# Designing a minibinder against flagellar protein FlgN from Myxococcia

Target sequence: MNERLFQALAIIRAIEEHSLRMREALAASDLAAASAALAERQRLVSSLVDIDTRALGTAPDQRRGPEDEISKKIKELIASGEALISSFLKARDDIREKRRQNAVAREALRSYLCQDGNSINTRVVDG

Starting binder: SEEKKEAKKIFKEEAEKLKKVFKKLAEIVKEFLKEELGVEVETEEEIEEIEEEEEEEGEEESENLELAKLLIQAIKQYKKLIKLAKKKIKKNQ

Folding the sequences together gives this model.
Amino acid sequence: MNERLFQALAIIRAIEEHSLRMREALAASDLAAASAALAERQRLVSSLVDIDTRALGTAPDQRRGPEDEISKKIKELIASGEALISSFLKARDDIREKRRQNAVAREALRSYLCQDGNSINTRVVDG
Amino acid sequence: SEEKKEAKKIFKEEAEKLKKVFKKLAEIVKEFLKEELGVEVETEEEIEEIEEEEEEEGEEESENLELAKLLIQAIKQYKKLIKLAKKKIKKNQ
């Protein structure tokens, strides 16, 4: 197993690690951590493309063995994309849920303030 | 050479799956931009242009804007992965 294959597999493992970090950050609504993980993932993907390009310049005397392993791992990264989409959908749903809870809280406060004597200075927007 | 034919088929199938994932993400971004930020787009190219424009200013809805930026960047990453998969398919031809 040559040095290029070891580097590619290490980069793929790092991509997988940062993909997990991004999913966890999105689940916790930590957008700064998600952004950092996404940036690292972007850099790692670019490095992987660099290694793959250099492997193209080498004659495949080793029968495709190193290429097969990299191709298999890249396929696994692509196949995990749905899990990443699910993480983004969850983050969106969490933001929507917070907005619904805030709207419910505002409605309850507005109803309370619209009792006797308190409605004048709060513009109640029914809509 | 049987192995190369198998690899091409696998990469082509996975590239199509990734393209479906990319289109799903683009649809989510379109809906999010419309509902949360009041921005309408029709194409994925317009989504990428919006990221460039909005990097200069963000005033309110900071969390919504940050999530939109993350989604747009994820679109760019998956496009890059699709290109990589297609390149591997052509090389194995």

All structures and effects on binding described here are computed predictions, not measurements.

## Round 1: L70Y+Y78F

Introducing L70Y+Y78F into the binder's third helix gives a predicted loss. Neither the starting design nor the variant is placed reliably on the target, so there are no contacts to explain the difference. The starting design remains the current lead.

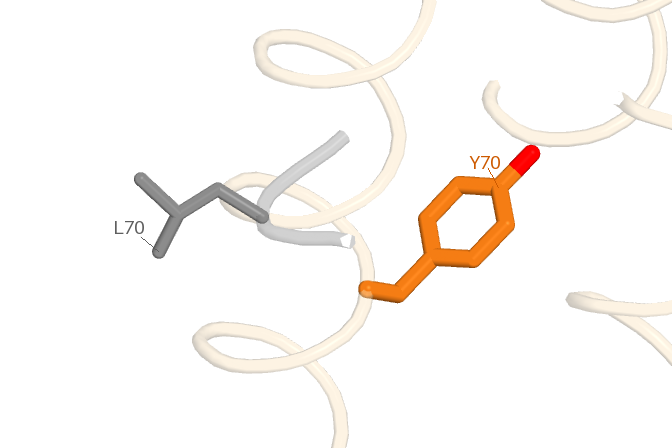
L70Y with the old binder overlaid on the new pose, old side chain gray and new orange; target residues, blue in these close-ups, are too distant to appear. In every panel, a dashed line is a polar contact in that particular model; a bond that most other predictions lack is treated as absent in the text.

## Round 2: L67F

L67F is predicted to strengthen binding and becomes the current lead. The previously unsettled binder now has a defined position, with F67 against target L31, F88, A91, R92 and I95. This patch is largely nonpolar, and the broad phenyl ring probably helps seat the third helix on it.

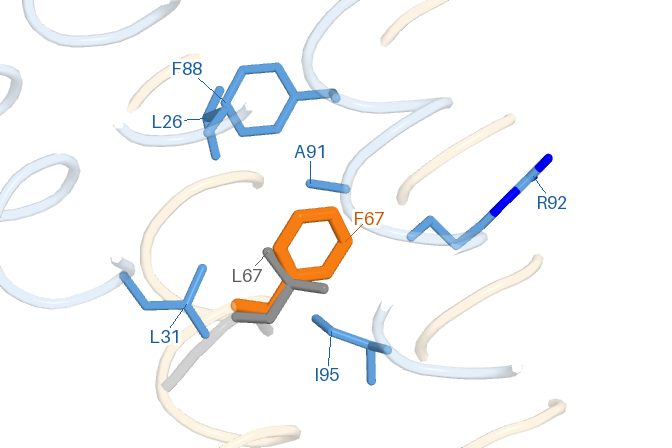
L67F with target L26, L31, F88, A91, R92 and I95.

## Round 3: L70Y

On its own, L70Y brings a large predicted loss. In the current lead, binder L70 nestles among target L31, A34, S35, L38 and F88; with tyrosine, the complex is no longer modelled reliably. A bulky ring tipped with a hydroxyl is probably a poor fit for this mostly hydrophobic site.

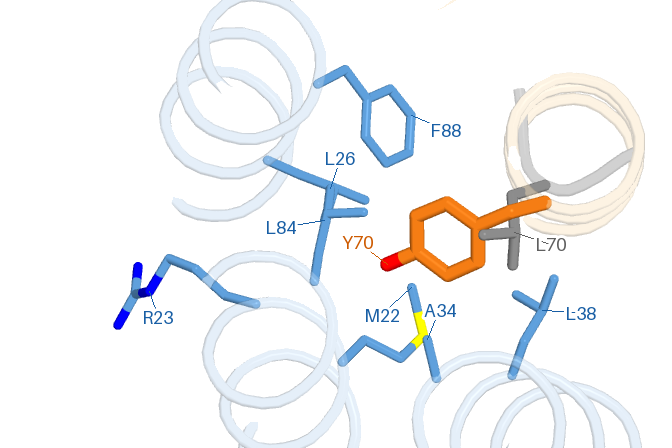
L70Y with target M22, L26, A34, L38 and F88.

## Round 4: E31A+E36Q

The pair E31A+E36Q is predicted to weaken binding sharply. Binder E31 forms salt bridges with target R92 and R96, and binder E36 with target R96 and R99. With both charges removed, the binding arrangement becomes uncertain. The arginine cluster appears to need acidic partners, though the share of each glutamate is unknown.

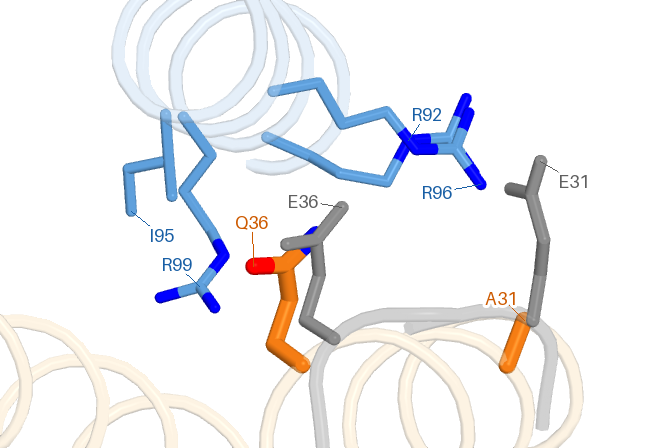
E31A and E36Q with target R92, I95, R96 and R99.

## Round 5: N92Q

N92Q leaves predicted binding about the same, and the current lead stands. Binder N92 has no consistent partner, whereas the longer glutamine reaches target D68 for a hydrogen bond. Elsewhere, binder E66 loses contact with target L31. An exposed hydrogen bond competes with water, which may be why this one adds so little.

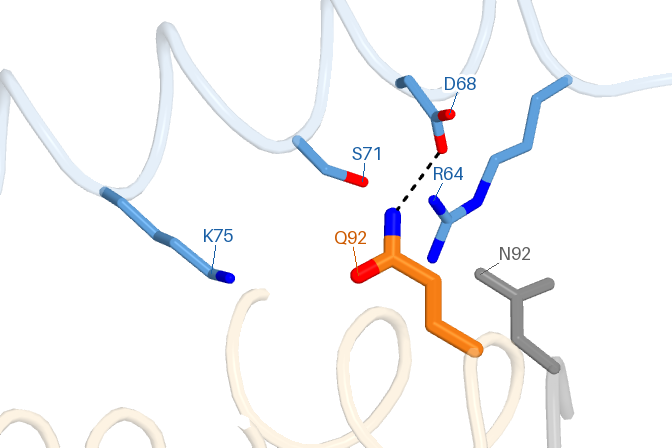
N92Q with target R64, D68, S71 and K75.

## Round 6: E35Y+Y78F

A large predicted loss follows E35Y+Y78F. Binder E35 only grazes target R96, while binder Y78 lies against target I78, G81 and L84. The variant has no dependable placement. Either the loss of an acid near the arginines or the removal of the tyrosine hydroxyl could be responsible.

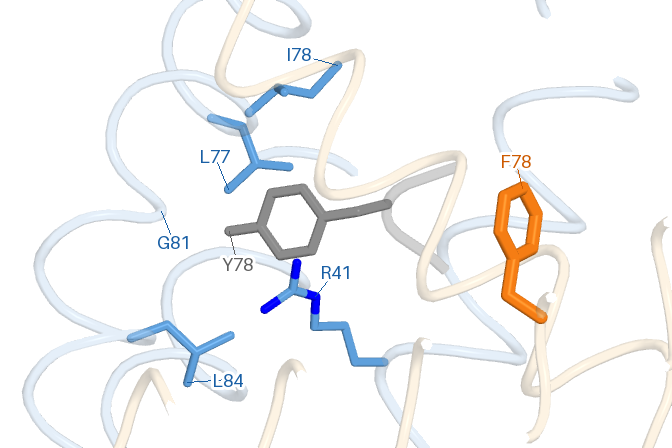
Y78F, with the variant overlaid on the earlier pose, beside target R41, L77, I78, G81 and L84.

## Round 7: E35A+Y78F

E35A+Y78F is also predicted to weaken binding greatly, again leaving the complex unresolved. Since a small residue at binder position 35 fares as poorly as a large one, crowding there is an unlikely common cause. Suspicion falls on Y78F, but both variants also remove the charge of E35, so the two explanations cannot be separated.

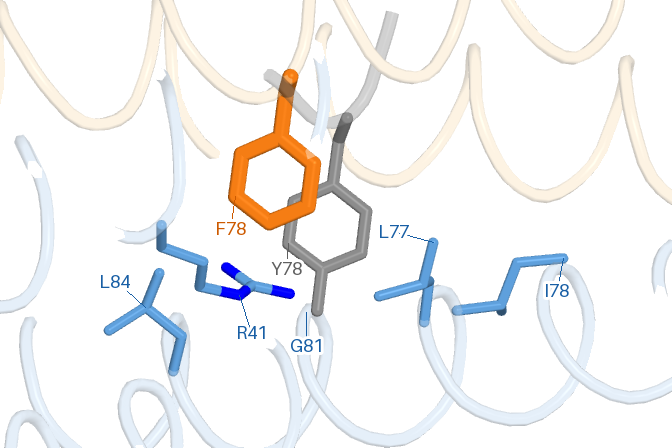
Y78F with target R41, L77, I78, G81 and L84.

## Round 8: F32Y+A74K

With F32Y+A74K, the predicted loss is large. In the current lead, binder F32 rests on target R92 and binder A74 on target F88; the variant cannot be positioned with confidence. A long, charged lysine is plausibly hard to accommodate where a methyl group meets an aromatic ring, although the new hydroxyl at position 32 may also contribute.

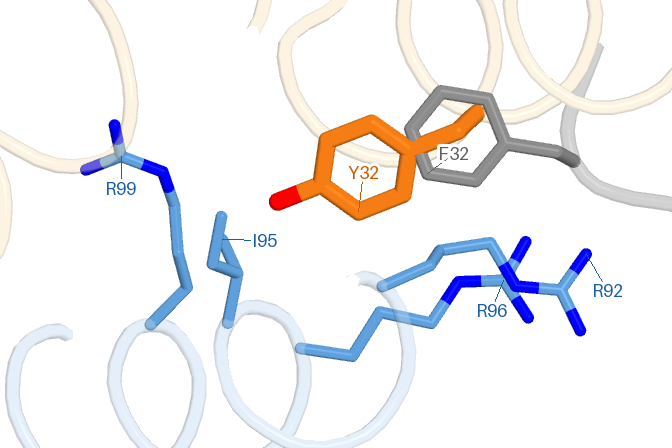
F32Y with target R92, I95, R96 and R99.

## Round 9: A74T+K88Q

A74T+K88Q produces a large predicted gain, and both substitutions join L67F in the current lead. Binder T74 keeps the alanine's contact with target F88 while offering a little more surface. Binder K88 only brushes target D52, L56, E67 and S71, whereas Q88 hydrogen-bonds to D52 and sits against S71.

Contacts of binder E14 with target K75 and binder Y78 with target L84 drop out. A closer fit at either substituted site could explain the gain, and neither is tested alone.

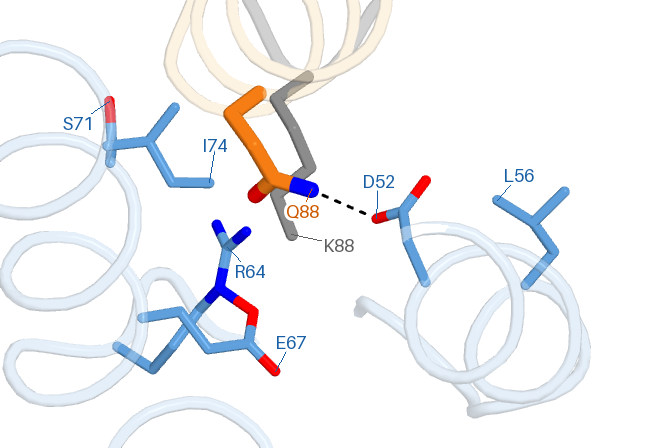
K88Q with target D52, L56, R64, E67, S71 and I74.

## Round 10: F67Q

F67Q is predicted to weaken binding severely. The ring that spans target L31, F88, A91, R92 and I95 gives way to a polar amide, and the binder loses its defined placement. This single substitution strongly suggests that the patch needs a hydrophobic partner.

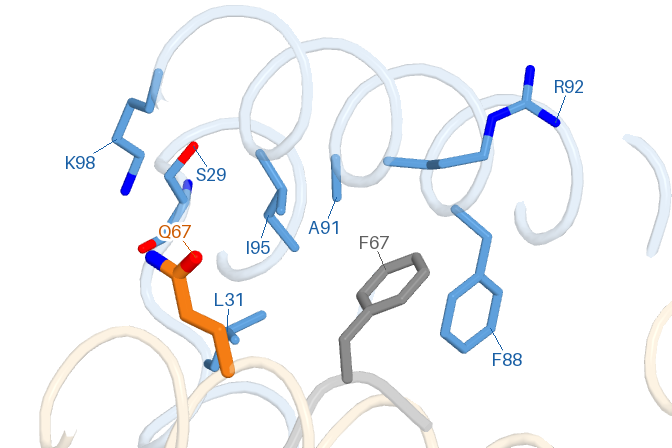
F67Q, with the variant overlaid on the earlier pose, beside target L31, F88, A91, R92 and I95.

## Round 11: L84M

Predicted binding is essentially unchanged by L84M, which is not carried forward. Binder L84 contacts target L48, D52 and I74. Methionine keeps L48 but trades the others for target T53, and binder Q77 picks up target V45. One flexible nonpolar side chain seems to serve about as well as the other.

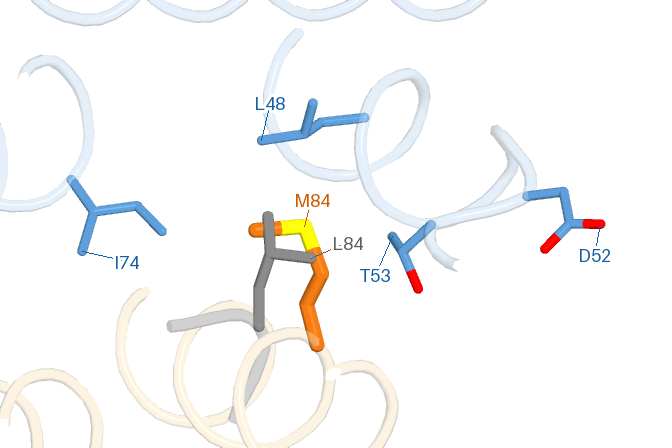
L84M with target L48, D52, T53 and I74.

## Round 12: F67L+K91A

F67L+K91A makes no appreciable difference to predicted binding, so the current lead stays. Binder L67 retains target L31, A91 and R92 but no longer reaches F88 or I95. Binder position 91 skims target L56 with either side chain.

The binder's first helix also shifts its contacts: L25 gains target G81 and E82, and I28 gains target I85, while V21 and K24 lose their hold on that stretch. Leucine at 67 therefore appears adequate in this background, and the advantage of phenylalanine in round 2 may depend on the surrounding sequence.

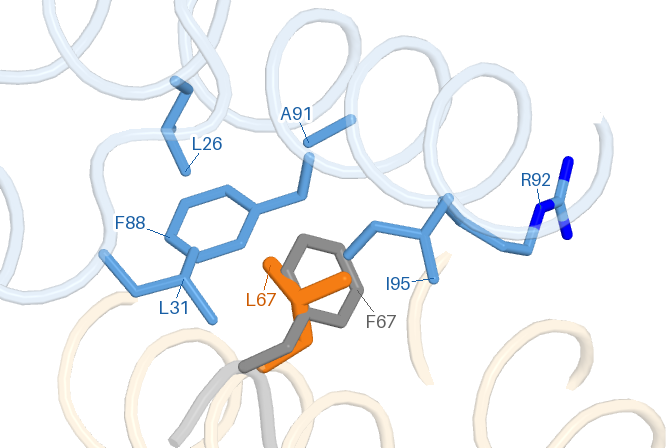
F67L with target L26, L31, F88, A91, R92 and I95.

## Round 13: N64E

N64E is neutral for predicted binding and is not kept. Binder N64 hydrogen-bonds to target R99, but the glutamate leans on target I95 instead of pairing with that arginine. Binder E14 regains target K75, while binder E60 loses its salt bridge to target R106, and binder L70 and L81 lose target L31 and V45, respectively. Placing an acid near an arginine does not guarantee a salt bridge.

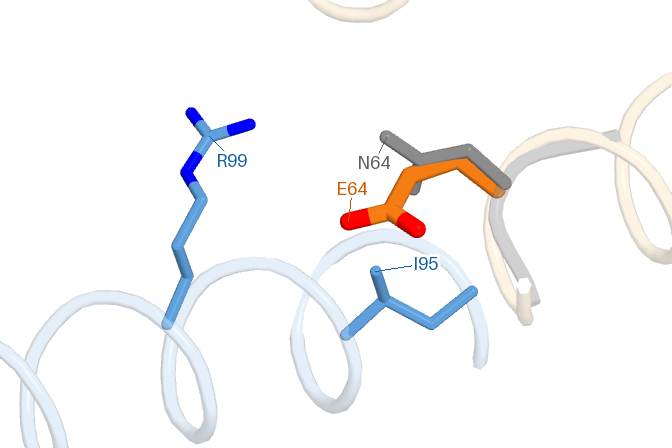
N64E with target I95 and R99.

## Round 14: L18I+N64S

The outcome of L18I+N64S is neither a predicted gain nor a loss, leaving the current lead in place. Binder I18 keeps the leucine's contact with target I78 but not K75, and binder S64 preserves the hydrogen bond to target R99. Binder L70 exchanges target L31 for M22, and the bridge from binder E60 to target R106 again disappears. Both substitutions conserve the local chemistry, which probably explains their tolerance.

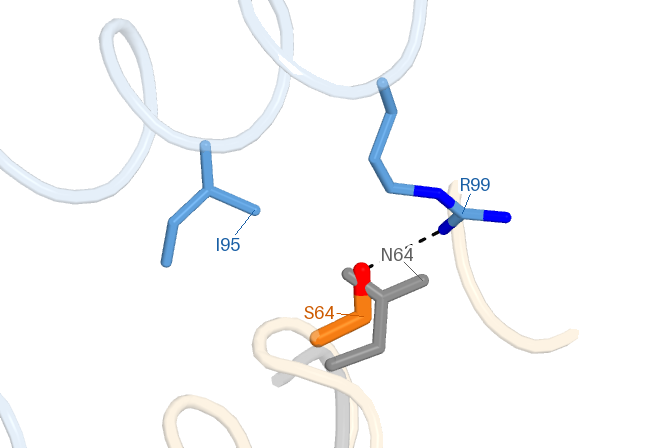
N64S with target I95 and R99.

## Round 15: V21T+E60Q

V21T+E60Q leads to a large predicted loss. Binder T21 meets target G81 and I85 just as valine does. Binder E60, however, forms salt bridges with target R99 and R106 and a hydrogen bond with N102, and Q60 holds none of these.

Elsewhere, binder Y78 loses packing against target R41, while binder E14 and L84 gain target K75 and V49, respectively. The vanished polar network is the likelier cause, though threonine's hydroxyl may also be costly beside a nonpolar surface. Rounds 13 and 14 suggest that losing the R106 bridge alone is tolerable.

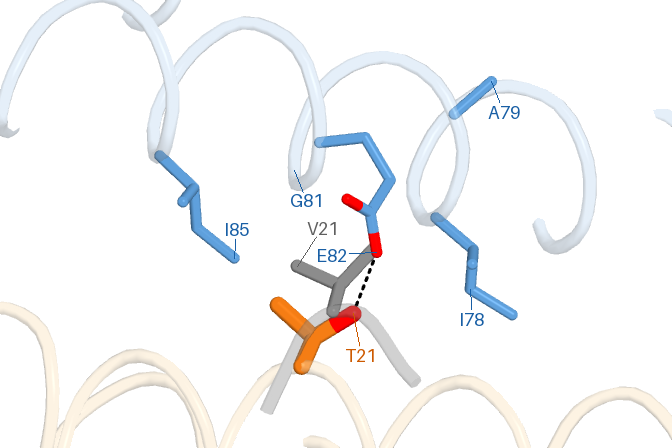
V21T with target I78, G81, E82 and I85.

## Round 16: Q77Y

Q77Y is predicted to weaken binding. Binder Q77 lies along target L38, R41 and Q42, hydrogen-bonding to R41 and the backbone of L38. Tyrosine extends to target V45 and L84 and keeps the bond to R41, but gives up the backbone bond.

Binder I10 and F11 gain contacts around target K75, while binder K24, L70 and Y78 lose packing against target I85, L31 and R41, respectively. The ring's extra reach apparently fails to repay the lost bond and the disturbed packing.

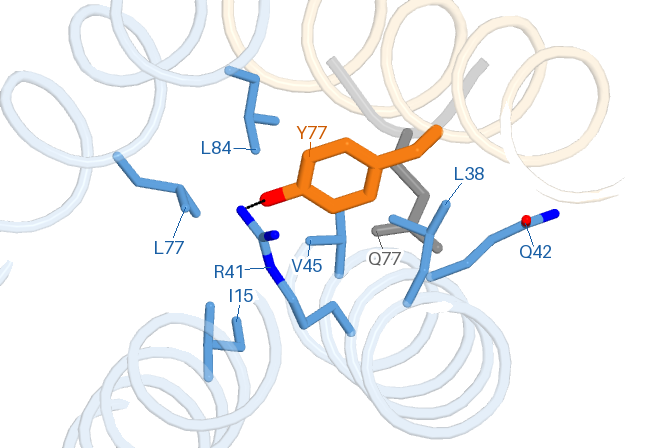
Q77Y with target L38, R41, Q42, V45 and L84.

## Round 17: F32Y

Tested alone, F32Y gives a predicted loss. Either ring rests against target R92, so the contacts do not explain the result. The substitution may have contributed in round 8, but the background has since changed, and the role of A74K remains unmeasured by any separate variant.

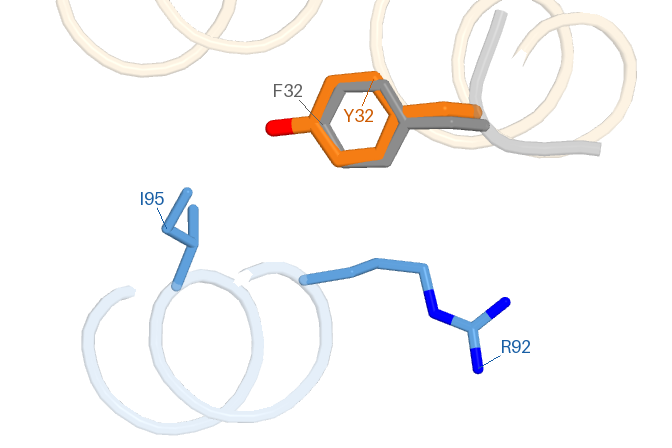
F32Y with target R92 and I95.

## Round 18: E66L+L70A

Predicted binding holds level with E66L+L70A, and the pair is not adopted. Binder A70 keeps target F88 but releases L31, A34, S35 and L38. Binder L66 settles against target L31, which the glutamate hardly reaches.

Binder Q77 gains target V45, and binder Y78 and Q88 form hydrogen bonds to the backbone of target L77 and to T53, respectively. These additions may offset the smaller side chain. Position 70 seems to accept shrinking, at least alongside L66, more readily than the tyrosine of round 3.

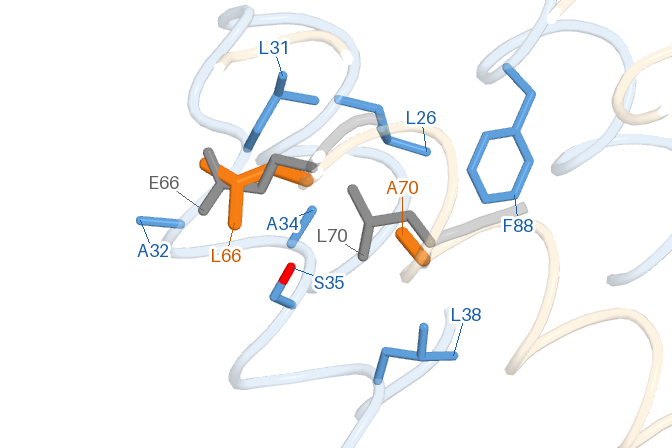
E66L and L70A with target L31, A34, S35, L38 and F88.

## Round 19: L84W+K91A

L84W+K91A is predicted to strengthen binding and becomes the current lead. Binder W84 keeps target L48 and I74, leaves D52, and reaches I12 and I70. Binder position 91 stays marginal, grazing target G57 in place of L56. On the first helix, binder F11 gains target E67 and I70, and binder E14 gains target S71.

The indole plausibly fills a hydrophobic recess that leucine and methionine only partly occupy. K91A also appears in the neutral round 12, which points toward tryptophan without isolating its effect.

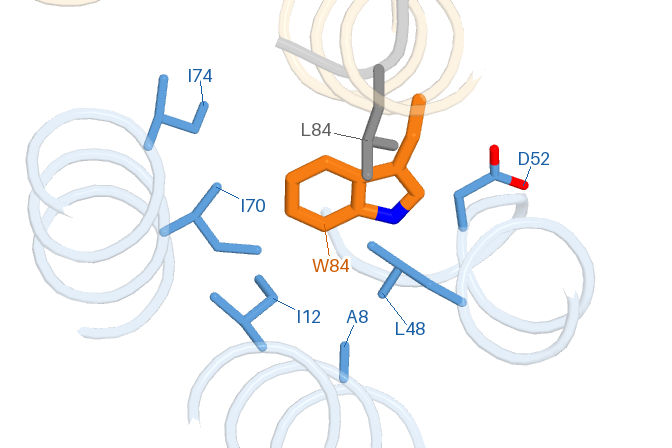
L84W with target A8, I12, L48, D52, I70 and I74.

## The best design and what the target favors

The round 19 design is the best overall, with a confidently modelled interface and a large predicted gain over the start. It carries L67F, A74T, L84W, K88Q and K91A.

Final binder: SEEKKEAKKIFKEEAEKLKKVFKKLAEIVKEFLKEELGVEVETEEEIEEIEEEEEEEGEEESENLEFAKLLIQTIKQYKKLIKWAKKQIKANQ

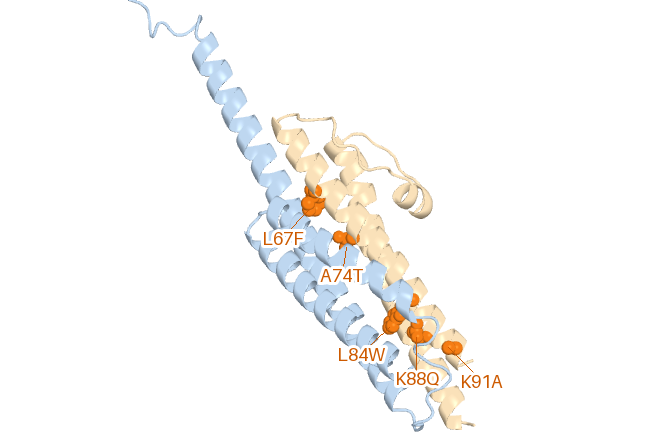
The final complex, with the target pale blue, the binder pale orange and side chains that differ from the start as orange spheres.

The predictions favor a mostly hydrophobic face built from the binder's first and third helices. The patch around target L31, F88 and I95 wants a nonpolar residue at binder 67, with phenylalanine best supported, an aliphatic one at 70 and a compact one such as threonine at 74. Tryptophan at binder 84 suits the recess formed by target I12, L48, I70 and I74. Binder F11, L18, V21, L25 and I28 cover the target helix from I70 to L89, though they are only lightly tested.

Around that core, the predictions favor acids at binder 31, 36 and 60, facing target R92, R96, R99 and R106. They also favor keeping binder F32 against target R92, Q77 for its bond to the backbone of target L38, and Y78, whose final contacts include hydrogen bonds to target R41 and the backbone of G81. Binder Q88 is worth retaining as part of the round 9 pair, although it has no steady contact in the final complex. Positions 64 and 92 tolerate the polar replacements tried.

The clearest things to avoid are glutamine at binder 67 and tyrosine at 32, 70 or 77. Lysine at 74, phenylalanine at 78, threonine at 21 and removal of the acids at 31, 35, 36 or 60 are also suspect, though their predicted losses all come from paired substitutions.